Q: What surface does this 64-residue minibinder cover on its target, the bacterial mRNA interferase RelE/StbE?

Target: MAERKRLDFSISFRRAYQQLPAEIQAKVDKQLRLFKNNPGHPSLKIHPIRGTDGIWEAYVDIHYRFTFEIHKDWYLFRMVGTHDILKKEARR

Starting binder: MQSDDELMFWMLRTRIQTLRKELREARREGKSRSEIERLARLLRGAIAGFRAFLRRLREAERRR

In silico complex, binder last:
């Protein structure tokens, strides 16, 4: 029984994740588990990215974030990284 | 395999790869013995976790 939306990860997200320090990878893993169980969990600090069409940001730690899109039956995780990731998402 | 299992497989494998790289770099850069031992422990734990995950997948397929 599928009670939650499916998660999918872009190539950009996977490549960025591979370049993260292992400590940050562990924090991302924890946040993704929280997201899967409850996207409304307050520690995720989810908000829309101003200037984009439907791109959202979630907190990983003081320096790291990830971005995603919300679809009817699934989420697309777009990118993970530092503040510079936001500048790339806003470049249209 | 379900989407969640594919993600878990990829993340566990990726963390092992990252820890191996960090351990090699720490040794090359002459990091302290305690830092090298810490990374080695994390790597062994990540490998053990990956093996446990693979056993879970194999057991789930057998039940079917």
């Amino acid at each position: 029984m599928a009670e939650r939306k499916r998660l999918d990860f872009s190539i950009s997200f996977r490549r960025a994740y591979q370049q993260l320090p292992a400590e940050i990878q562990a924090k991302v893993d924890k946040q993704l588990r929280l997201f899967k169980n409850n996207p409304g969990h307050p520690s995720l600090k989810i908000h829309p990215i101003r200037g984009t069409d439907g791109i959202w940001e979630a907190y990983v730690d003081i320096h790291y974030r990830f971005t995603f899109e919300i679809h009817k039956d699934w989420y697309l995780f777009r990118m993970v990284g530092t503040h510079d990731i936001l500048k790339k998402e806003a470049r249209r | 395999m379900q989407s969640d299992d594919e993600l878990m497989f990829w993340m566990l494998r990726t963390r092992i790869q990252t820890l191996r790289k960090e351990l090699r770099e720490a040794r090359r850069e002459g990091k302290s013995r305690s830092e090298i031992e810490r990374l080695a422990r994390l790597l062994r734990g990540a490998i053990a976790g990956f093996r446990a995950f693979l056993r879970r997948l194999r057991e789930a397929e057998r039940r079917r």

A: The binder's first helix lies across a mostly helical face, from target Arg14, Tyr17 and Gln18 past Ala22, Gln25 and Ala26 to Asp29 and Lys36, and reaches Phe9 on a strand. All structures and binding effects here are a model's plausible estimates, not measurements.

Q: The first step is T18S. Binder Thr18 rests against target Ala22 and Gln25, hydrogen bonding to the latter. Would the change make a poorer binder?

A: Yes, a far poorer one in the prediction, with no reliable placement on the target. Serine keeps the hydroxyl but lacks the methyl group, which may supply packing and orient the hydrogen bond.

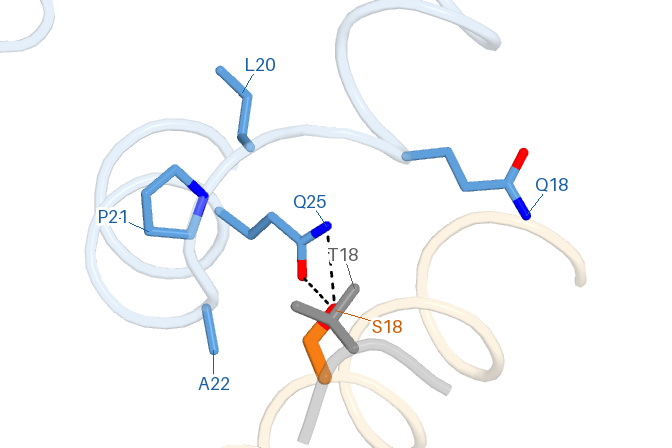
T18S is shown with the old side chain gray, the new one orange, and target residues including Ala22 and Gln25 blue. Only one of the repeated predictions is pictured each time, with dashes for its possible hydrogen bonds; the text follows the consensus of the predictions, so the two can differ.

Q: Binder Glu22 hydrogen bonds to the backbone of target Ala22. Does E22M bind less or more avidly than the starting design?

A: Much less avidly, as modelled, and no convincing complex emerges. Methionine probably cannot replace the carboxylate as a hydrogen bond acceptor.

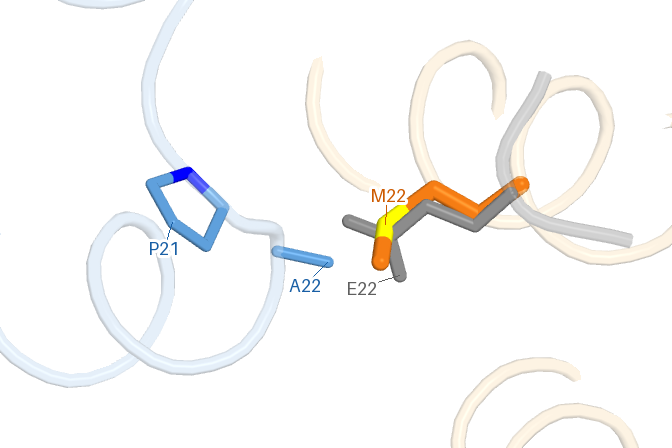
E22M is shown beside target Pro21 and Ala22.

Q: Would E22Q, at that same backbone contact, leave binding any different?

A: Yes, it is predicted to be far weaker, and the binder's position is again uncertain. Glutamine can still hydrogen bond, so the negative charge may matter. Target Ala22 begins a helix, where exposed backbone NH groups suit a carboxylate.

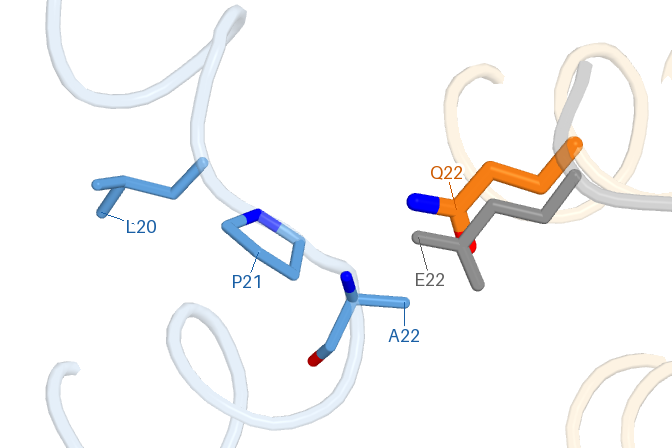
E22Q appears with target Leu20, Pro21 and Ala22.

Q: Binder Arg15 touches target Ala26 and forms a salt bridge with Asp29. Does R15Y improve binding?

A: No, computed binding is much worse, so the starting design stays. There is no dependable pose to inspect, but a large, rigid ring may fit poorly here.

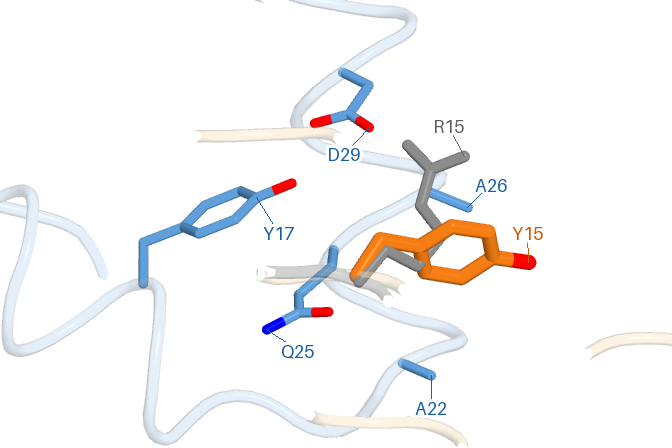
R15Y is overlaid on the earlier pose near target Gln25, Ala26 and Asp29.

Q: Gly49, in the binder's second helix, has no lasting target contact. Could G49E give a tighter hold?

A: Yes, a much tighter predicted hold, making this the best design so far. Glu49 forms a salt bridge with target Arg33, and binder Leu7 gains contact with the target's own Leu7. The charge pair probably anchors the second helix, and replacing glycine may also steady it.

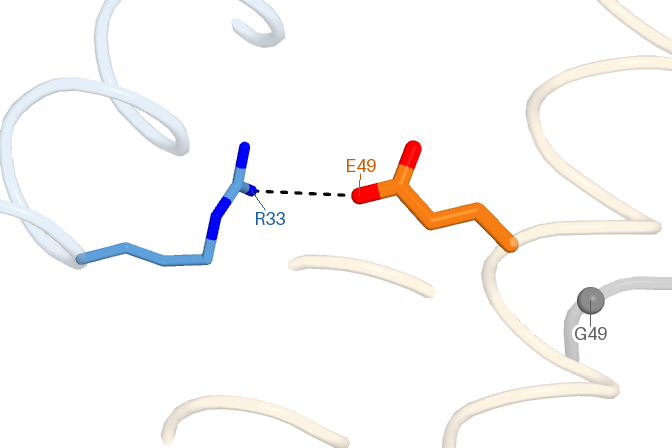
G49E is shown with target Arg33.

Q: Binder Arg15 now lies against target Gln25 and Ala26, still paired with Asp29. Is R15H enhancing, neutral or detrimental for affinity?

A: Enhancing, by prediction, and it is carried forward. His15 touches target Ala22, Gln25 and Ala26 and hydrogen bonds to Gln25, while binder Glu22 settles against Ala22. These contacts apparently outweigh the lost salt bridge.

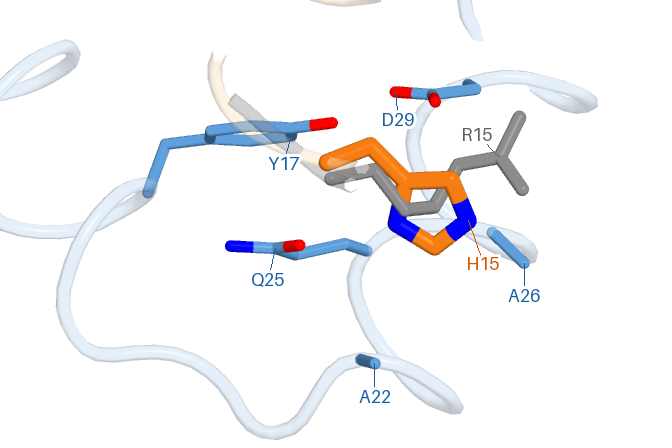
R15H appears among target Ala22, Gln25, Ala26 and Asp29.

Q: Binder Phe9 has no stable target contact, Met11 touches target Asp29, His15 sits as just described, and Leu19 meets target Ala22. Suppose F9Y+M11L+H15R+L19A were present. Would the binder be poorer?

A: No, it is expected to bind better, and becomes the best design so far. Leu11 nestles against target Phe9, Tyr17 and Leu32, and its backbone hydrogen bonds to Tyr17. Arg15 regains target Asp29, though near the like charge of Arg33. Tyr9 stays off the interface, Ala19 only grazes target Ala22, and binder Arg38 and Leu42 now reach target Glu23. Leucine's hydrophobic fit is a plausible cause, but no single change can take the credit.

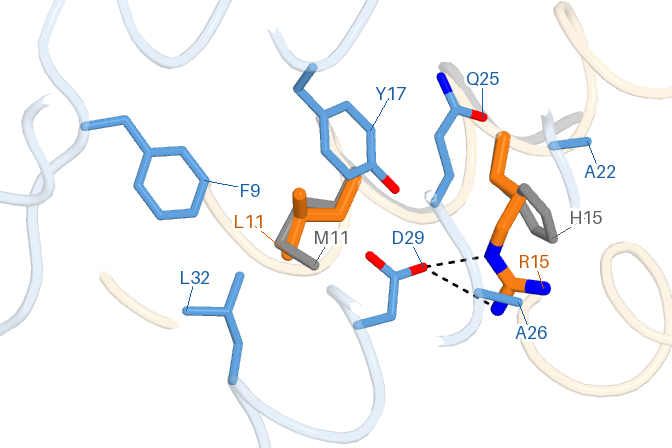
H15R and M11L are shown with target Phe9, Tyr17, Asp29 and Leu32.

Q: Binder Glu22 both touches target Ala22 and bonds to its backbone. Does E22A bind less or more avidly than the best design so far?

A: Far less avidly, the model suggests. The new alanine makes no lasting contact, and binder Leu11 loses its bond to target Tyr17, although binder Leu42 picks up target Ala22. As with methionine and glutamine, the missing carboxylate is the likely cause.

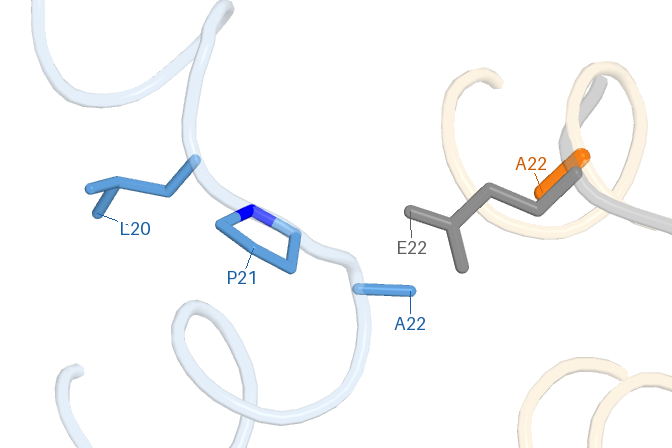
E22A appears beside target Leu20, Pro21 and Ala22.

Q: The restored binder Arg15 contacts target Gln25, Ala26 and Asp29. Would R15Y alter binding in this setting?

A: Yes, predicted binding is much weaker. Tyr15 touches target Ala22 and Ala26 with no salt bridge, while binder Trp10 loses target Phe9 and binder Leu11 loses target Leu32. Since histidine does well without that bridge, tyrosine's bulk may be disturbing how the helix sits.

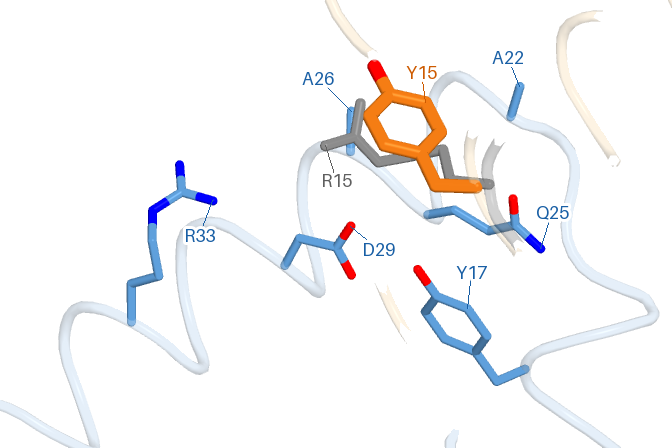
R15Y is shown near target Ala22, Gln25, Ala26 and Asp29.

Q: Binder Asp4 touches target Leu7 and Lys36 and hydrogen bonds to that leucine's backbone. Could D4Y tighten the hold?

A: No, the modelled hold stays similar, and Asp4 is kept. Tyr4 touches both residues without the hydrogen bond. Binder Met1 gains target Arg6, Asp8 and Trp74, while some packing against target Asp8 and Asp29 is lost elsewhere. The gains and losses may cancel.

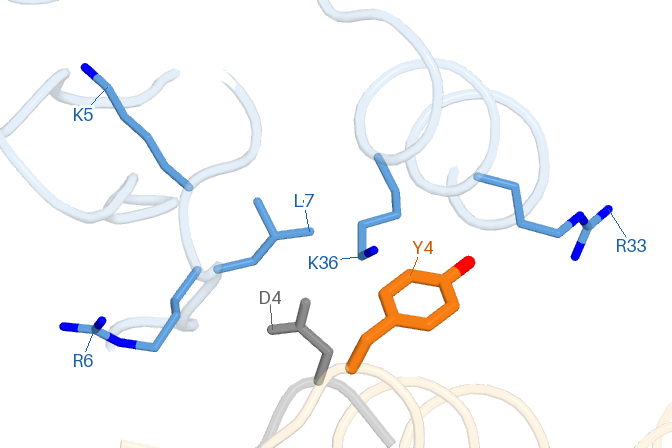
D4Y appears with target Arg6, Leu7 and Lys36.

Q: Binder Leu39 makes no persistent target contact. How would you classify L39I?

A: Neutral for predicted affinity, and it is not adopted. Ile39 also stays clear of the target, which probably explains the tolerance. A salt bridge appears between binder Asp4 and target Lys36 without evident benefit.

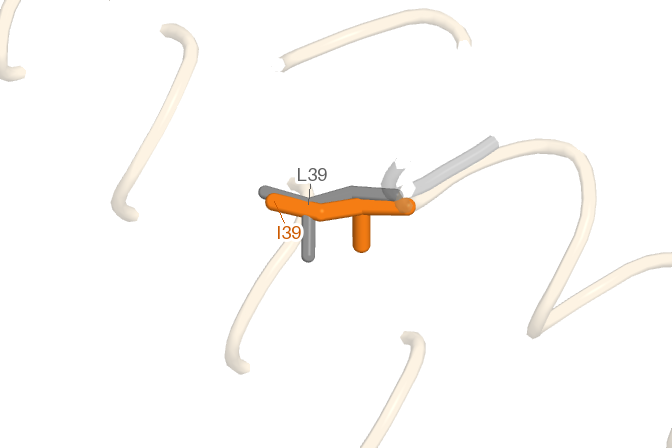
L39I is shown with no target residue near enough to draw.

Q: Binder Leu7 lies along target Leu7, Asp8 and Phe9. With L7F, would the binder be poorer?

A: Yes, poorer by prediction. Phe7 meets target Phe9 and Arg14 instead. Binder Asp4 trades its backbone bond and packing for a salt bridge with target Lys36, and binder Leu11 gains target Asp29. The larger ring seems to ease this end of the helix off the strand.

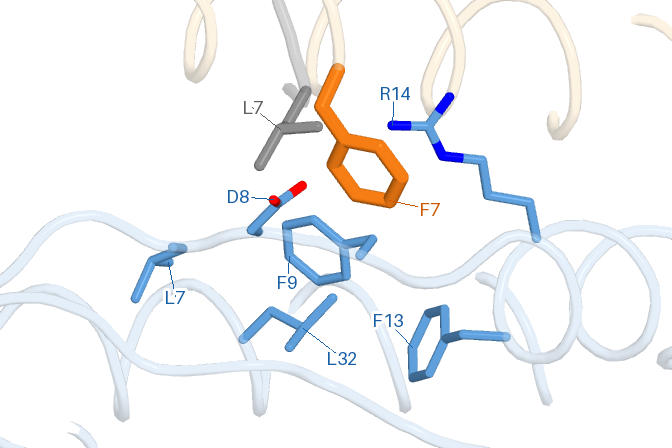
L7F appears among target Leu7, Asp8, Phe9 and Arg14.

Q: Binder Asp4 meets target Leu7 and Lys36, and Met8 meets target Arg33. Leu11 sits against target Phe9, Tyr17 and Leu32, and Thr18 against target Ala22 and Gln25. Does D4Y+M8E+L11W+T18A bind less or more avidly?

A: Much less avidly, as computed, with no trustworthy arrangement of the complex. D4Y alone is neutral, so suspicion falls on the others. Tryptophan may crowd its site and alanine removes threonine's hydrogen bond, but this step cannot separate those effects from that of M8E.

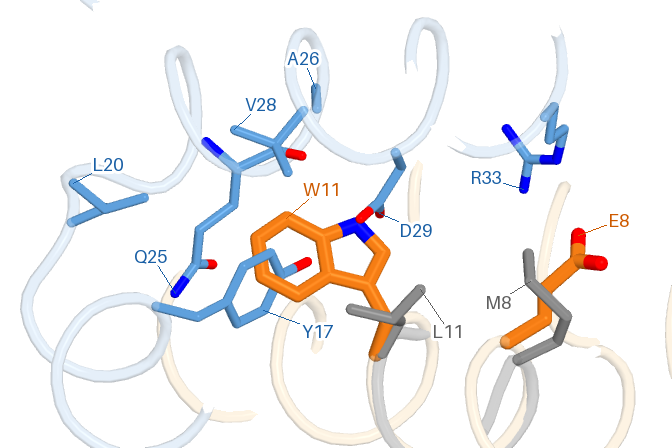
L11W and M8E are overlaid on the earlier pose near target Tyr17, Asp29 and Arg33.

Q: Binder Arg38 forms a salt bridge with target Glu23. Would R38N make a difference?

A: No, essentially none to predicted binding, and Arg38 stays. Asn38 loses the contact, while binder Asp4 pairs with target Lys36. The Glu23 bridge may be worth little, or the new pair may compensate.

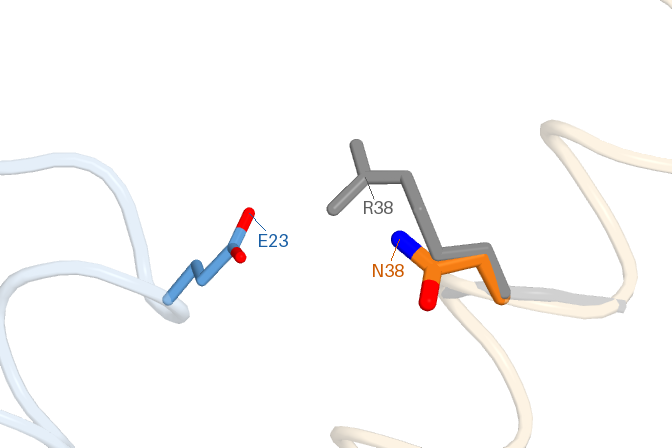
R38N is shown with target Glu23.

Q: Binder Leu42 touches target Glu23 and Glu49 pairs with target Arg33, while binder Ala40 and Gly45 have no regular target partners. Does A40E+L42A+G45A+E49Q improve binding?

A: No, it is expected to bind worse. None of the new residues keeps a target contact. Losing the Arg33 bridge is a likely contributor, given G49E, though the other changes may share the blame.

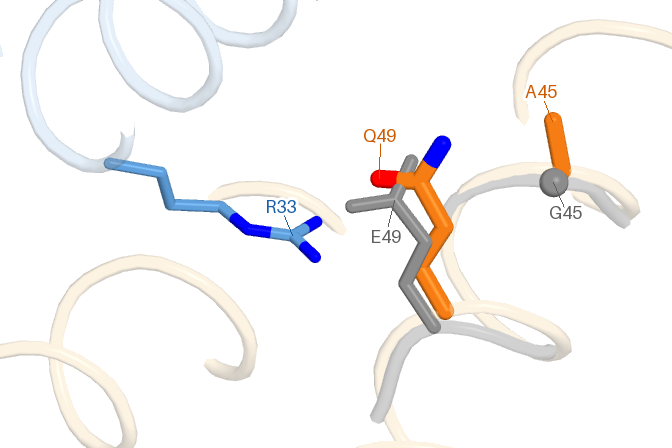
E49Q and G45A appear with target Arg33.

Q: Binder Trp10 covers target Phe9, Arg14, Tyr17 and Gln18, and Thr14 shares the latter two. Binder Ile36 has no lasting contact, and Glu49 pairs with target Arg33. Could W10P+T14I+I36V+E49A tighten the hold?

A: No, the predicted hold is looser. Pro10 only brushes target Arg14, Ile14 keeps threonine's partners, and Val36 and Ala49 stay off the target. Binder Asp5 and Met8 gain contacts as Leu7, Leu11 and Arg15 shed some. The lost ring, proline's strain on the helix and the missing salt bridge could all contribute.

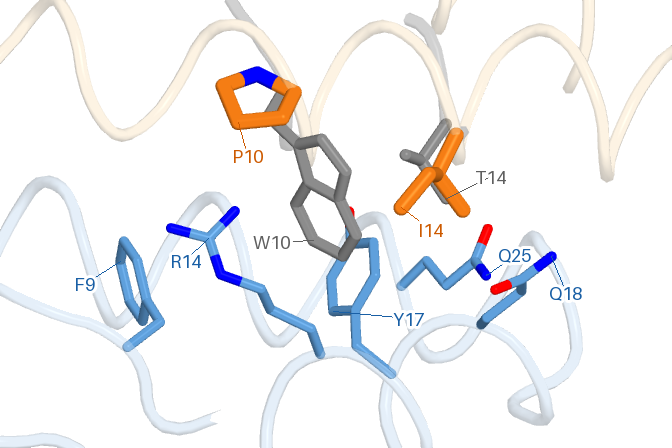
T14I and W10P are shown with target Phe9, Arg14, Tyr17 and Gln18.

Q: Which design comes out best overall?

A: The one carrying F9Y+M11L+L19A+G49E, with position 15 back to arginine. It is predicted to bind far better than the start, through a confidently modelled interface.

Its sequence: MQSDDELMYWLLRTRIQTARKELREARREGKSRSEIERLARLLRGAIAEFRAFLRRLREAERRR

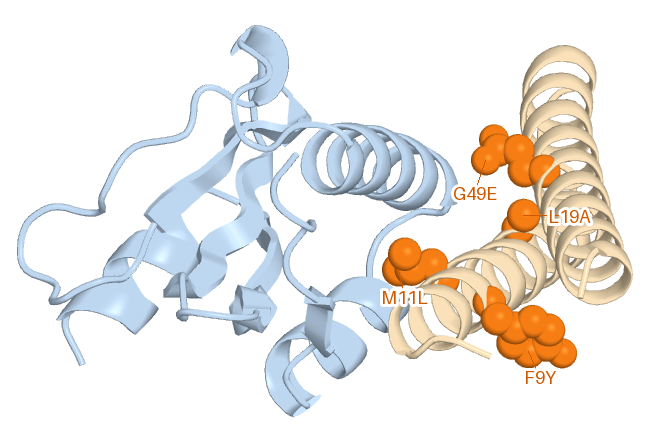
The whole complex shows the target pale blue, the binder pale orange, and side chains that differ from the start as orange spheres.

Q: What does this target want from a binder?

A: The predictions favor a first helix with glutamate at 22 for the backbone of target Ala22, threonine at 18 for target Gln25, and leucine at 7 along the strand, supported by glutamate at 49 on the second helix for target Arg33. Binder Trp10 and Leu11 cover the patch around target Phe9 and Tyr17, though neither is tested alone. Position 15 accepts arginine or histidine, with histidine ahead in the direct comparison, and positions 4, 38 and 39 tolerate the single changes tried.

The predictions argue against tyrosine at 15, phenylalanine at 7, trimming Thr18, and giving up the negative charge at 22 or 49.